The target is an HNH endonuclease.

Target sequence: MNKRKRLDDKLYKITRPKAIERDSIDGYPCCVICGAPATEVHHILPRGRGGTSELTNLACLCRYCHENLAHGVFAKETKRKLEAIIEERTKRYEEN

Starting nanobody, numbered sequentially along the chain: QVQLVESGGGLVQAGGSLRLSCAVSGRTSSIFATGWFRQAPGKEREFVAGIIGRNGVTYVADSAKGRFTISRDNAKNSVYLQMDSLKPEDTALYYCAALVGPGGSRPFGVEDMSYWGQGTQVTVSS

Computed backbone of the complex, before any changes:
């Protein structure tokens, strides 16, 4: 368990800047859901629930979408939508 | 200021389809989210479907999931609600509403919406 967290932290250091670049327009990170400036990198499946820091589990979000859509009554639907969007974006990002 | 005008309501038999339109005018660049709500007689107004931000991600209430689809045409400044497999329980006055800027304690909350249309009646007969 402690070794898994340490390995995931190392992965996150690699993947976090890639998620920001993938989700940026003209060098500015944008919220995947609404398109407003992003303020955080969100784990689609939270680490406390077994999520890891692979690029396909990361999405840039603004505070509003993180607090109100990624959590709360729409959390499950938001998770499904982010998974679909991020899979498509990551494929394009890695194909360059 | 933002103005919203709904159209497309009417009488339809159960199992039928209807498409509602919401024409949006005024300071449309200030709109963060647009949603459809409905109110049946004697009931509180409830969320039906919404579309958020320039990316246009959509959300649909559980009661309408799989039957209703929200969409947007930015060239026409319009938001649509396609309603399929209509049931008598869908009978209500349907409202379009806009949220200006992110705010409120939950997405598409009735109390958080900034502007409302006057509504269009949908009646589903058996």
């Amino acid at each position: 368990m402690n070794k898994r967290k340490r390995l995931d932290d190392k992965l996150y250091k690699i993947t976090r800047p890639k998620a920001i670049e993938r989700d940026s327009i003209d060098g500015y990170p944008c919220c995947v859901i609404c398109g407003a400036p992003a303020t955080e990198v969100h784990h689609i499946l939270p680490r406390g629930r077994g999520g890891t820091s692979e690029l396909t589990n990361l999405a840039c979000l603004c505070r509003y979408c993180h607090e109100n859509l990624a959590h709360g009554v729409f959390a499950k639907e938001t998770k499904r939508k982010l998974e679909a969007i991020i899979e498509e974006r990551t494929k394009r990002y890695e194909e360059n | 200021q933002v103005q919203l005008v709904e159209s497309g309501g009417g009488l339809v038999q159960a199992g039928g389809s209807l498409r509602l339109s919401c024409a949006v005018s005024g300071r449309t660049s200030s709109i963060f989210a647009t949603g459809w709500f409905r109110q049946a007689p004697g009931k509180e107004r409830e969320f039906v479907a919404g579309i958020i931000g320039r990316n246009g991600v959509t959300y649909v209430a559980d009661s309408a999931k799989g039957r209703f689809t929200i969409s947007r045409d930015n060239a026409k400044n319009s938001v649509y609600l396609q309603m399929d497999s209509l049931k008598p329980e869908d009978t209500a006055l349907y409202y379009c509403a806009a949220l200006v800027g992110p705010g409120g304690s939950r997405p598409f909350g009735v109390e958080d919406m900034s502007y409302w249309g006057q509504g269009t009646q949908v009646t589903v007969s058996s």

All structures and changes in binding described here were computed, not measured.

## Design 1: position 59

Changing Y to S at position 59, in the binder's CDR2, was predicted to weaken binding greatly. Y59 had rested against the target's helical residues L69, E77 and T78 and its loop residue F74, and had hydrogen-bonded to T78. With serine, the binder could not be placed reliably. Serine keeps a hydroxyl but lacks the ring's reach and surface, which probably left this patch uncovered.

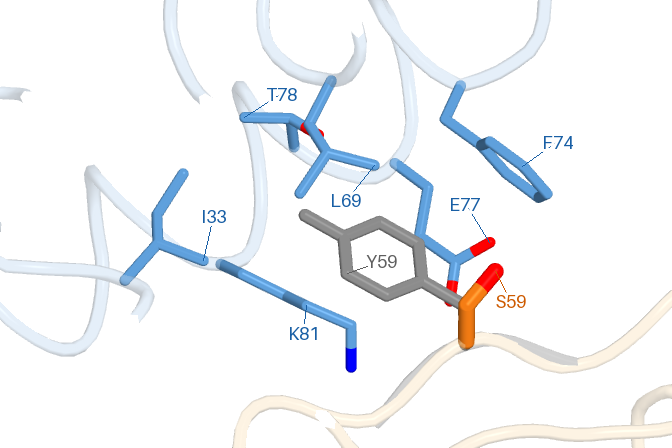
Y to S at position 59, overlaid on the earlier pose near target L69, F74, E77 and T78, with the old side chain gray, the new one orange and target residues blue. Each close-up shows one of several predicted models, with close polar atoms joined by dashes; the discussion ignores those that don't recur across predictions.

## Design 2: position 59

Y to Q at position 59 gave a much poorer predicted binder than the starting design. Its placement was also uncertain. Glutamine is longer than serine and can form hydrogen bonds, but it offers no broad aromatic face to target L69 and F74.

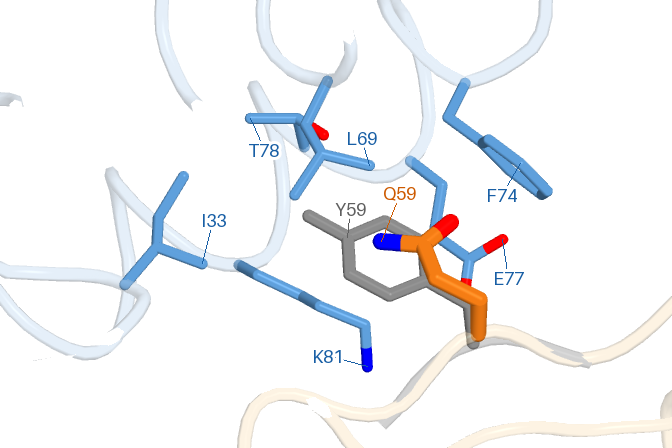
Y to Q at position 59, overlaid on the earlier pose near target L69, F74, E77 and T78.

## Design 3: positions 52 and 59

With I to V at position 52 and Y to K at position 59, predicted affinity fell sharply. Binder I52, also in CDR2, had lain against target Y64, and valine is one carbon smaller. No dependable binding arrangement emerged. Losing Y59 may have been enough, given the earlier designs, but the two substitutions were not separated.

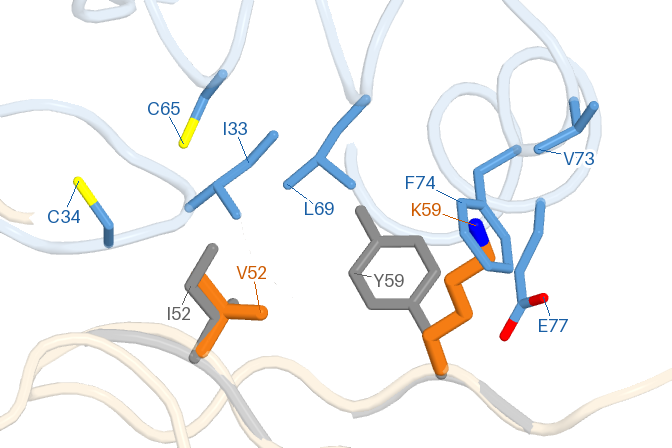
I to V at position 52 and Y to K at position 59, overlaid on the earlier pose near target I33, L69, F74 and E77.

## Design 4: position 56

G to A at position 56 left predicted binding essentially unchanged. Neither residue made a lasting contact with the target, so the extra methyl group in CDR2 apparently had little to gain or disturb. The substitution was not kept.

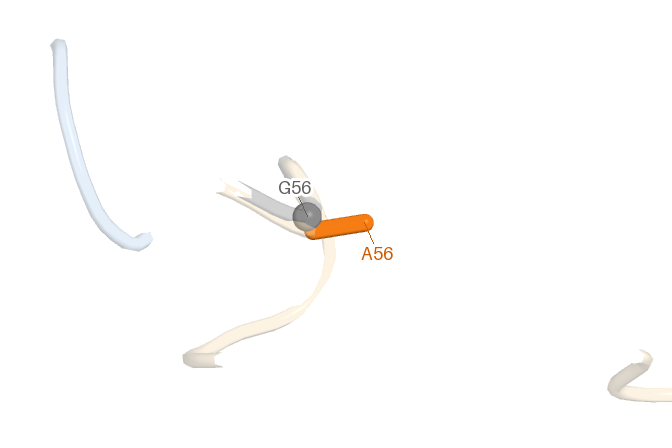
G to A at position 56, with no target residue near enough to show.

## Design 5: position 59

The predicted effect of Y to R at position 59 was strongly negative. Arginine could in principle pair with target E77, but the model found no trustworthy placement. A flexible, charged side chain seemed a poor substitute for a ring lying against target L69 and F74.

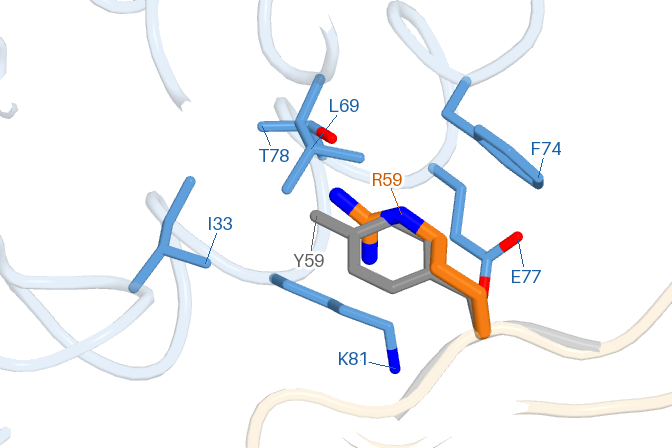
Y to R at position 59, overlaid on the earlier pose near target L69, F74, E77 and T78.

## Design 6: position 55

N to F at position 55, in CDR2, was predicted to strengthen binding. The asparagine had hydrogen-bonded to the backbone of target C31 and V32 and touched I33 and C34. Phenylalanine gave up those bonds and lay against target I25, V32, C34 and G35. Covering this largely nonpolar loop surface probably outweighed the lost bonds, which water can also supply. This became the best design so far.

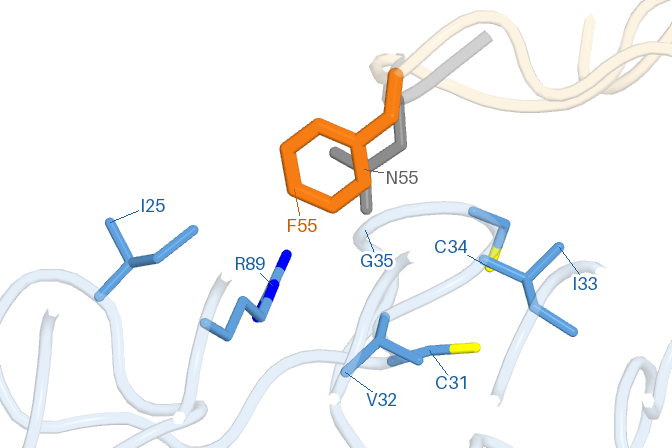
N to F at position 55, beside target I25, C31, V32, I33, C34 and G35.

## Design 7: position 59

Y to H at position 59 made a far poorer predicted binder than the best design so far. There, Y59 touched target L69, F74, E77 and K81 and retained its hydrogen bond to T78. Histidine left the binding arrangement in doubt. Its ring is smaller and more polar, suggesting that aromatic character alone could not replace tyrosine's size and hydroxyl.

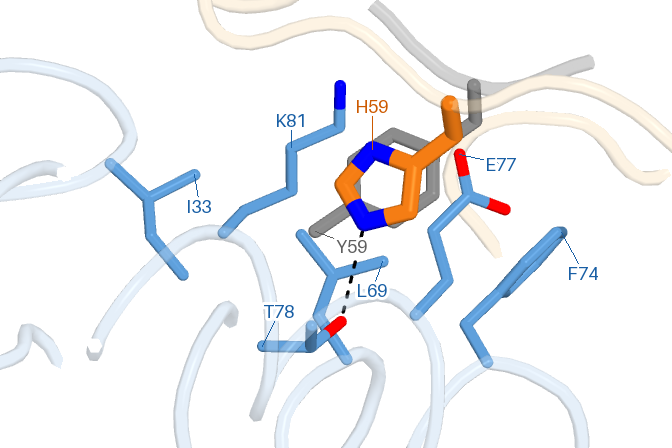
Y to H at position 59, beside target L69, F74, E77, T78 and K81.

## Design 8: position 108

Predicted affinity stayed about level after F to Y at position 108, in CDR3. Both rings met target F74, and the added hydroxyl found no bonding partner on the target. Elsewhere, binder I52 and L99 gained contact with target Y64, while binder P107 lost contact with target L69. F108 was retained.

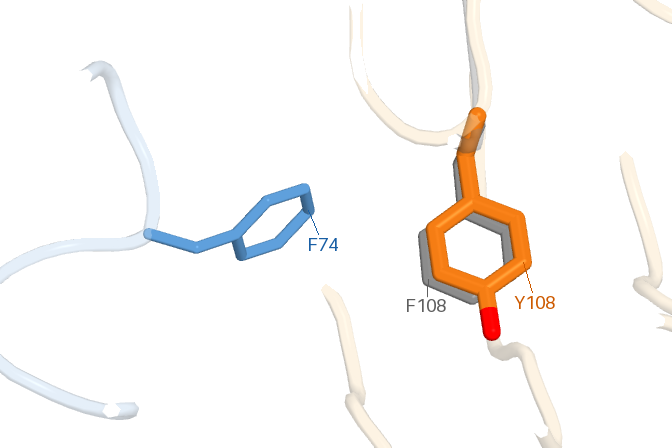
F to Y at position 108, beside target F74.

## Design 9: position 103

G to R at position 103, in CDR3, produced a better predicted binder. Like the glycine, the arginine only grazed target Y64, so its own contacts did not explain the gain. Binder I52 and L99 settled against target Y64, and the backbone of binder R106 bonded to target N68, while binder P107 and F108 lost contact with target L69 and F74, respectively. Replacing a flexible glycine may have shifted the loop's preferred shape. This design, carrying F55 and R103, became the best so far.

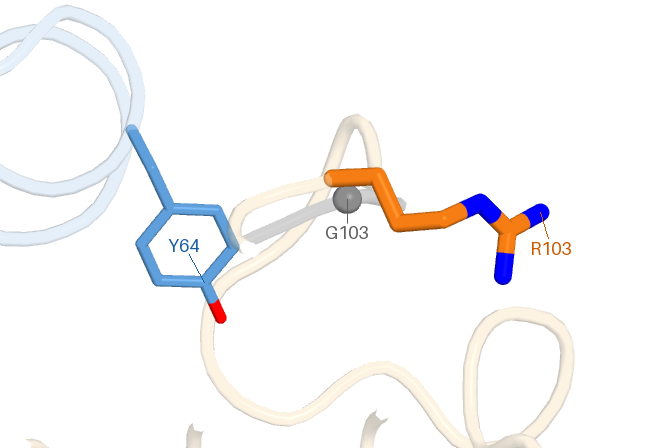
G to R at position 103, beside target Y64.

## Design 10: position 107

P to L at position 107, in CDR3, was predicted to weaken binding. Proline had touched target N68 and F74, whereas leucine met Y64 and L69. Binder R103 gained a backbone hydrogen bond to target Y64, but F108 lost one, and binder I52 and L99 no longer touched that tyrosine. Proline's constrained backbone may have helped hold the loop in a useful shape.

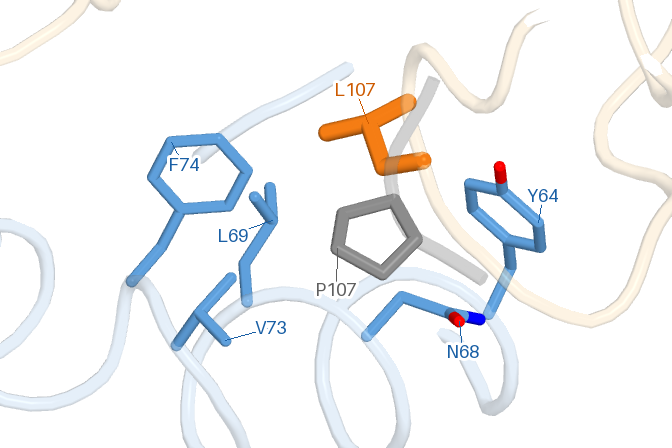
P to L at position 107, beside target Y64, N68, L69 and F74.

## Design 11: position 55

With F to K at position 55, predicted affinity dropped steeply. The ring had covered target V32, C34 and G35. Lysine merely brushed target D26, and the binder sat in a different orientation. A charged group probably suited the nonpolar patch poorly, and the nearby aspartate did not appear to compensate.

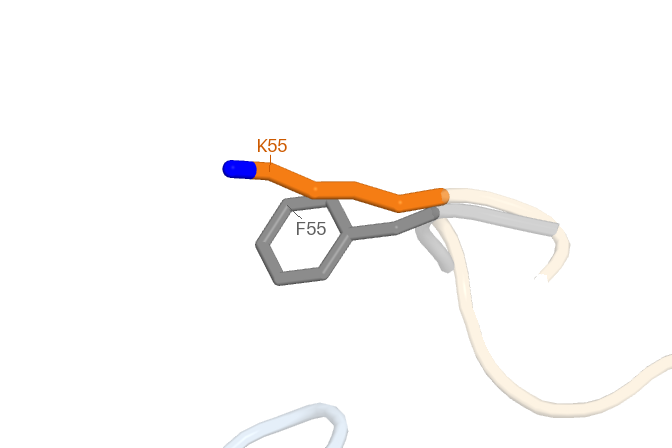
F to K at position 55, with the old binder overlaid on the new pose and no target residue near enough to show.

## Design 12: positions 106 and 111

Together, R to S at position 106 and E to G at position 111 had a positive predicted effect. Both lie in CDR3. The backbone hydrogen bond from position 106 moved from target N68 to Y64, while position 111 had no persistent target contact before or after. Binder R103 also gained a backbone bond to target Y64, and binder P107 came against that residue.

In CDR2, F55 exchanged target C34 for I25, I52 lost target Y64, and V57 lost target K81. CDR3 may have fitted better around Y64, although neither substitution could be credited alone. Both were carried forward with F55 and R103 as the best design so far.

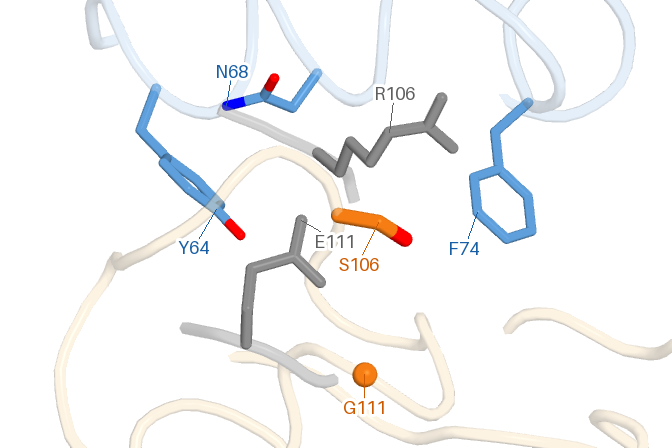
R to S at position 106 and E to G at position 111, with target Y64, N68 and F74.

## Design 13: position 55

F to I at position 55 was predicted to weaken binding substantially. Phenylalanine had reached target I25, V32 and G35, but isoleucine reached only G35, which binder R54 stopped touching. New contacts from binder I52 to target L69 and from binder V57 to target K81 did not make up the difference. Hydrophobicity alone seemed insufficient, since the shorter, branched side chain covered less of the loop.

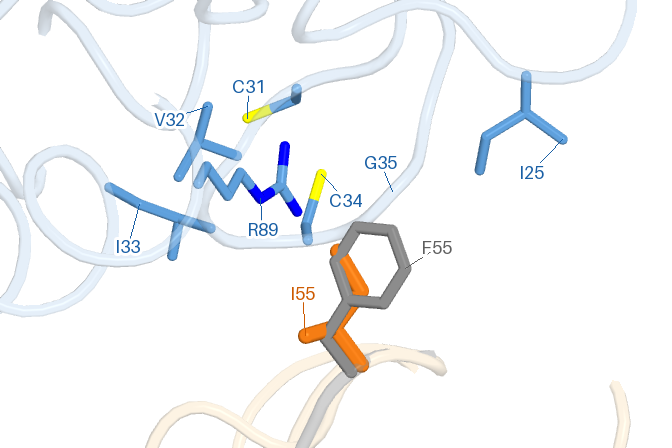
F to I at position 55, beside target I25, V32 and G35.

## Design 14: position 52

I to F at position 52 yielded a much poorer predicted binder. Isoleucine had only skimmed target I33 and L69, whereas phenylalanine pressed against I33, C34, Y64, C65 and L69. Meanwhile, binder Y59 lost its close fit against target T78. Binder R103 and P107 lost their interactions with target Y64, and binder G104, S106 and P107 engaged N68. The larger ring may have displaced its neighbours, a reminder that more contacts need not mean a better fit.

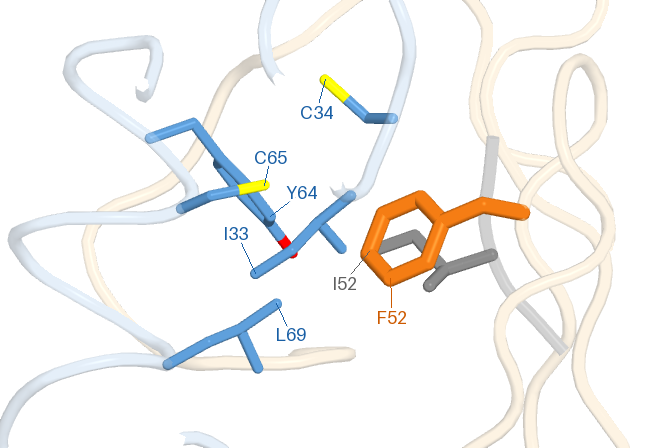
I to F at position 52, among target I33, C34, Y64, C65 and L69.

## Design 15: position 105

S to N at position 105, in CDR3, had a neutral predicted effect. Both small polar residues made only glancing contact with target N68, consistent with a position at the edge of the interface. Serine stayed.

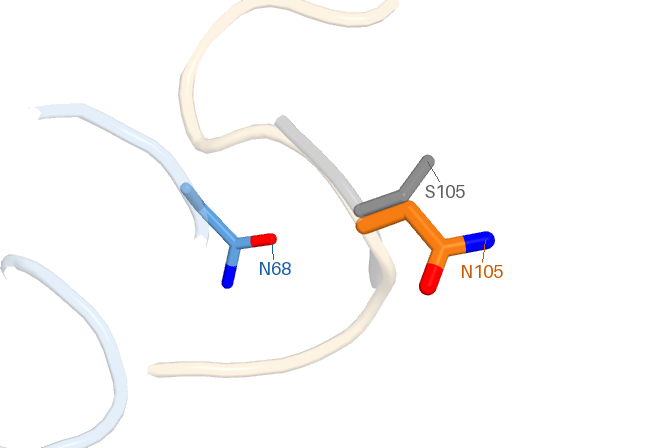
S to N at position 105, beside target N68.

## Design 16: positions 52 and 57

Predicted affinity fell markedly with I to F at position 52 and V to I at position 57. In CDR2, F52 met target Y64 and L69, while I57 kept valine's contact with target I33 and added K81. Binder P107 gained target F74, and binder K65 moved away from the like-charged target R80, but binder Y59 again lost its close fit against target T78. F52 alone had already done similar harm, making it the likely cause, and I57 did not rescue it.

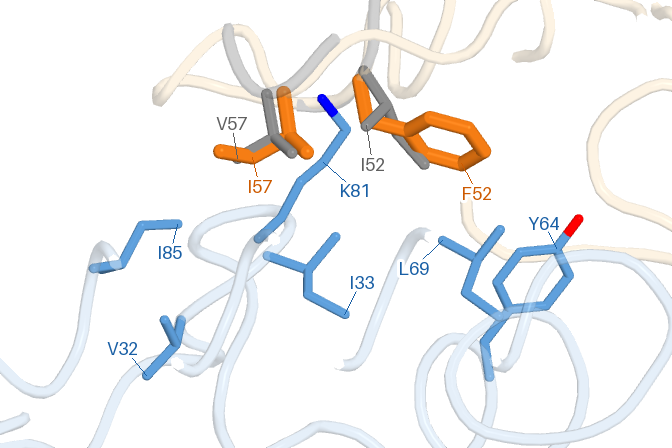
I to F at position 52 and V to I at position 57, near target I33, Y64, L69 and K81.

## The final design

The best overall was design 12, a far better predicted binder than the start, with a confidently modelled interface. It carried N to F at position 55, G to R at position 103, R to S at position 106 and E to G at position 111.

Final sequence: QVQLVESGGGLVQAGGSLRLSCAVSGRTSSIFATGWFRQAPGKEREFVAGIIGRFGVTYVADSAKGRFTISRDNAKNSVYLQMDSLKPEDTALYYCAALVGPRGSSPFGVGDMSYWGQGTQVTVSS

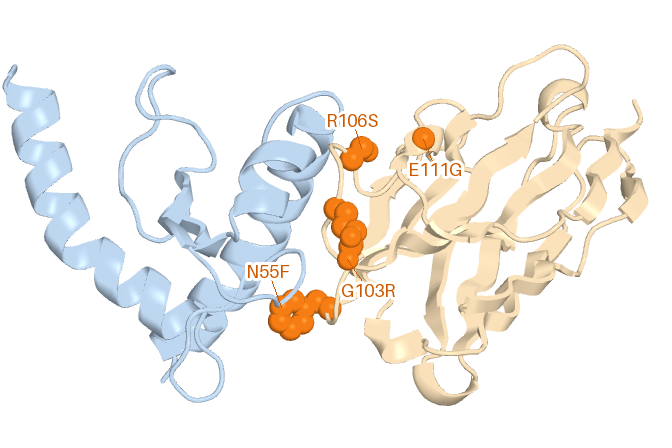
The whole final complex, with the target pale blue, the binder pale orange and the side chains that differ from the start as orange spheres.

## What the predictions favor

The predictions favored two aromatic anchors in the binder's CDR2: tyrosine at position 59, covering target L69, F74 and E77 and bonding to T78, and phenylalanine at position 55, spanning target I25, V32 and G35. In CDR3, they favored proline at 107 and a loop whose backbone bonded to target Y64, as seen with R103, S106 and G111 together. Either F or Y served at binder position 108 against target F74, and positions 56 and 105 tolerated the small changes tried.

Binder F32 against target C34 and Y64, binder F47 against target F74, and the salt bridge from binder K65 to target E77 also featured in the final interface, but were never varied. The predictions argued against smaller or charged residues at binder position 59, lysine or isoleucine at 55, leucine at 107, and phenylalanine in place of isoleucine at 52.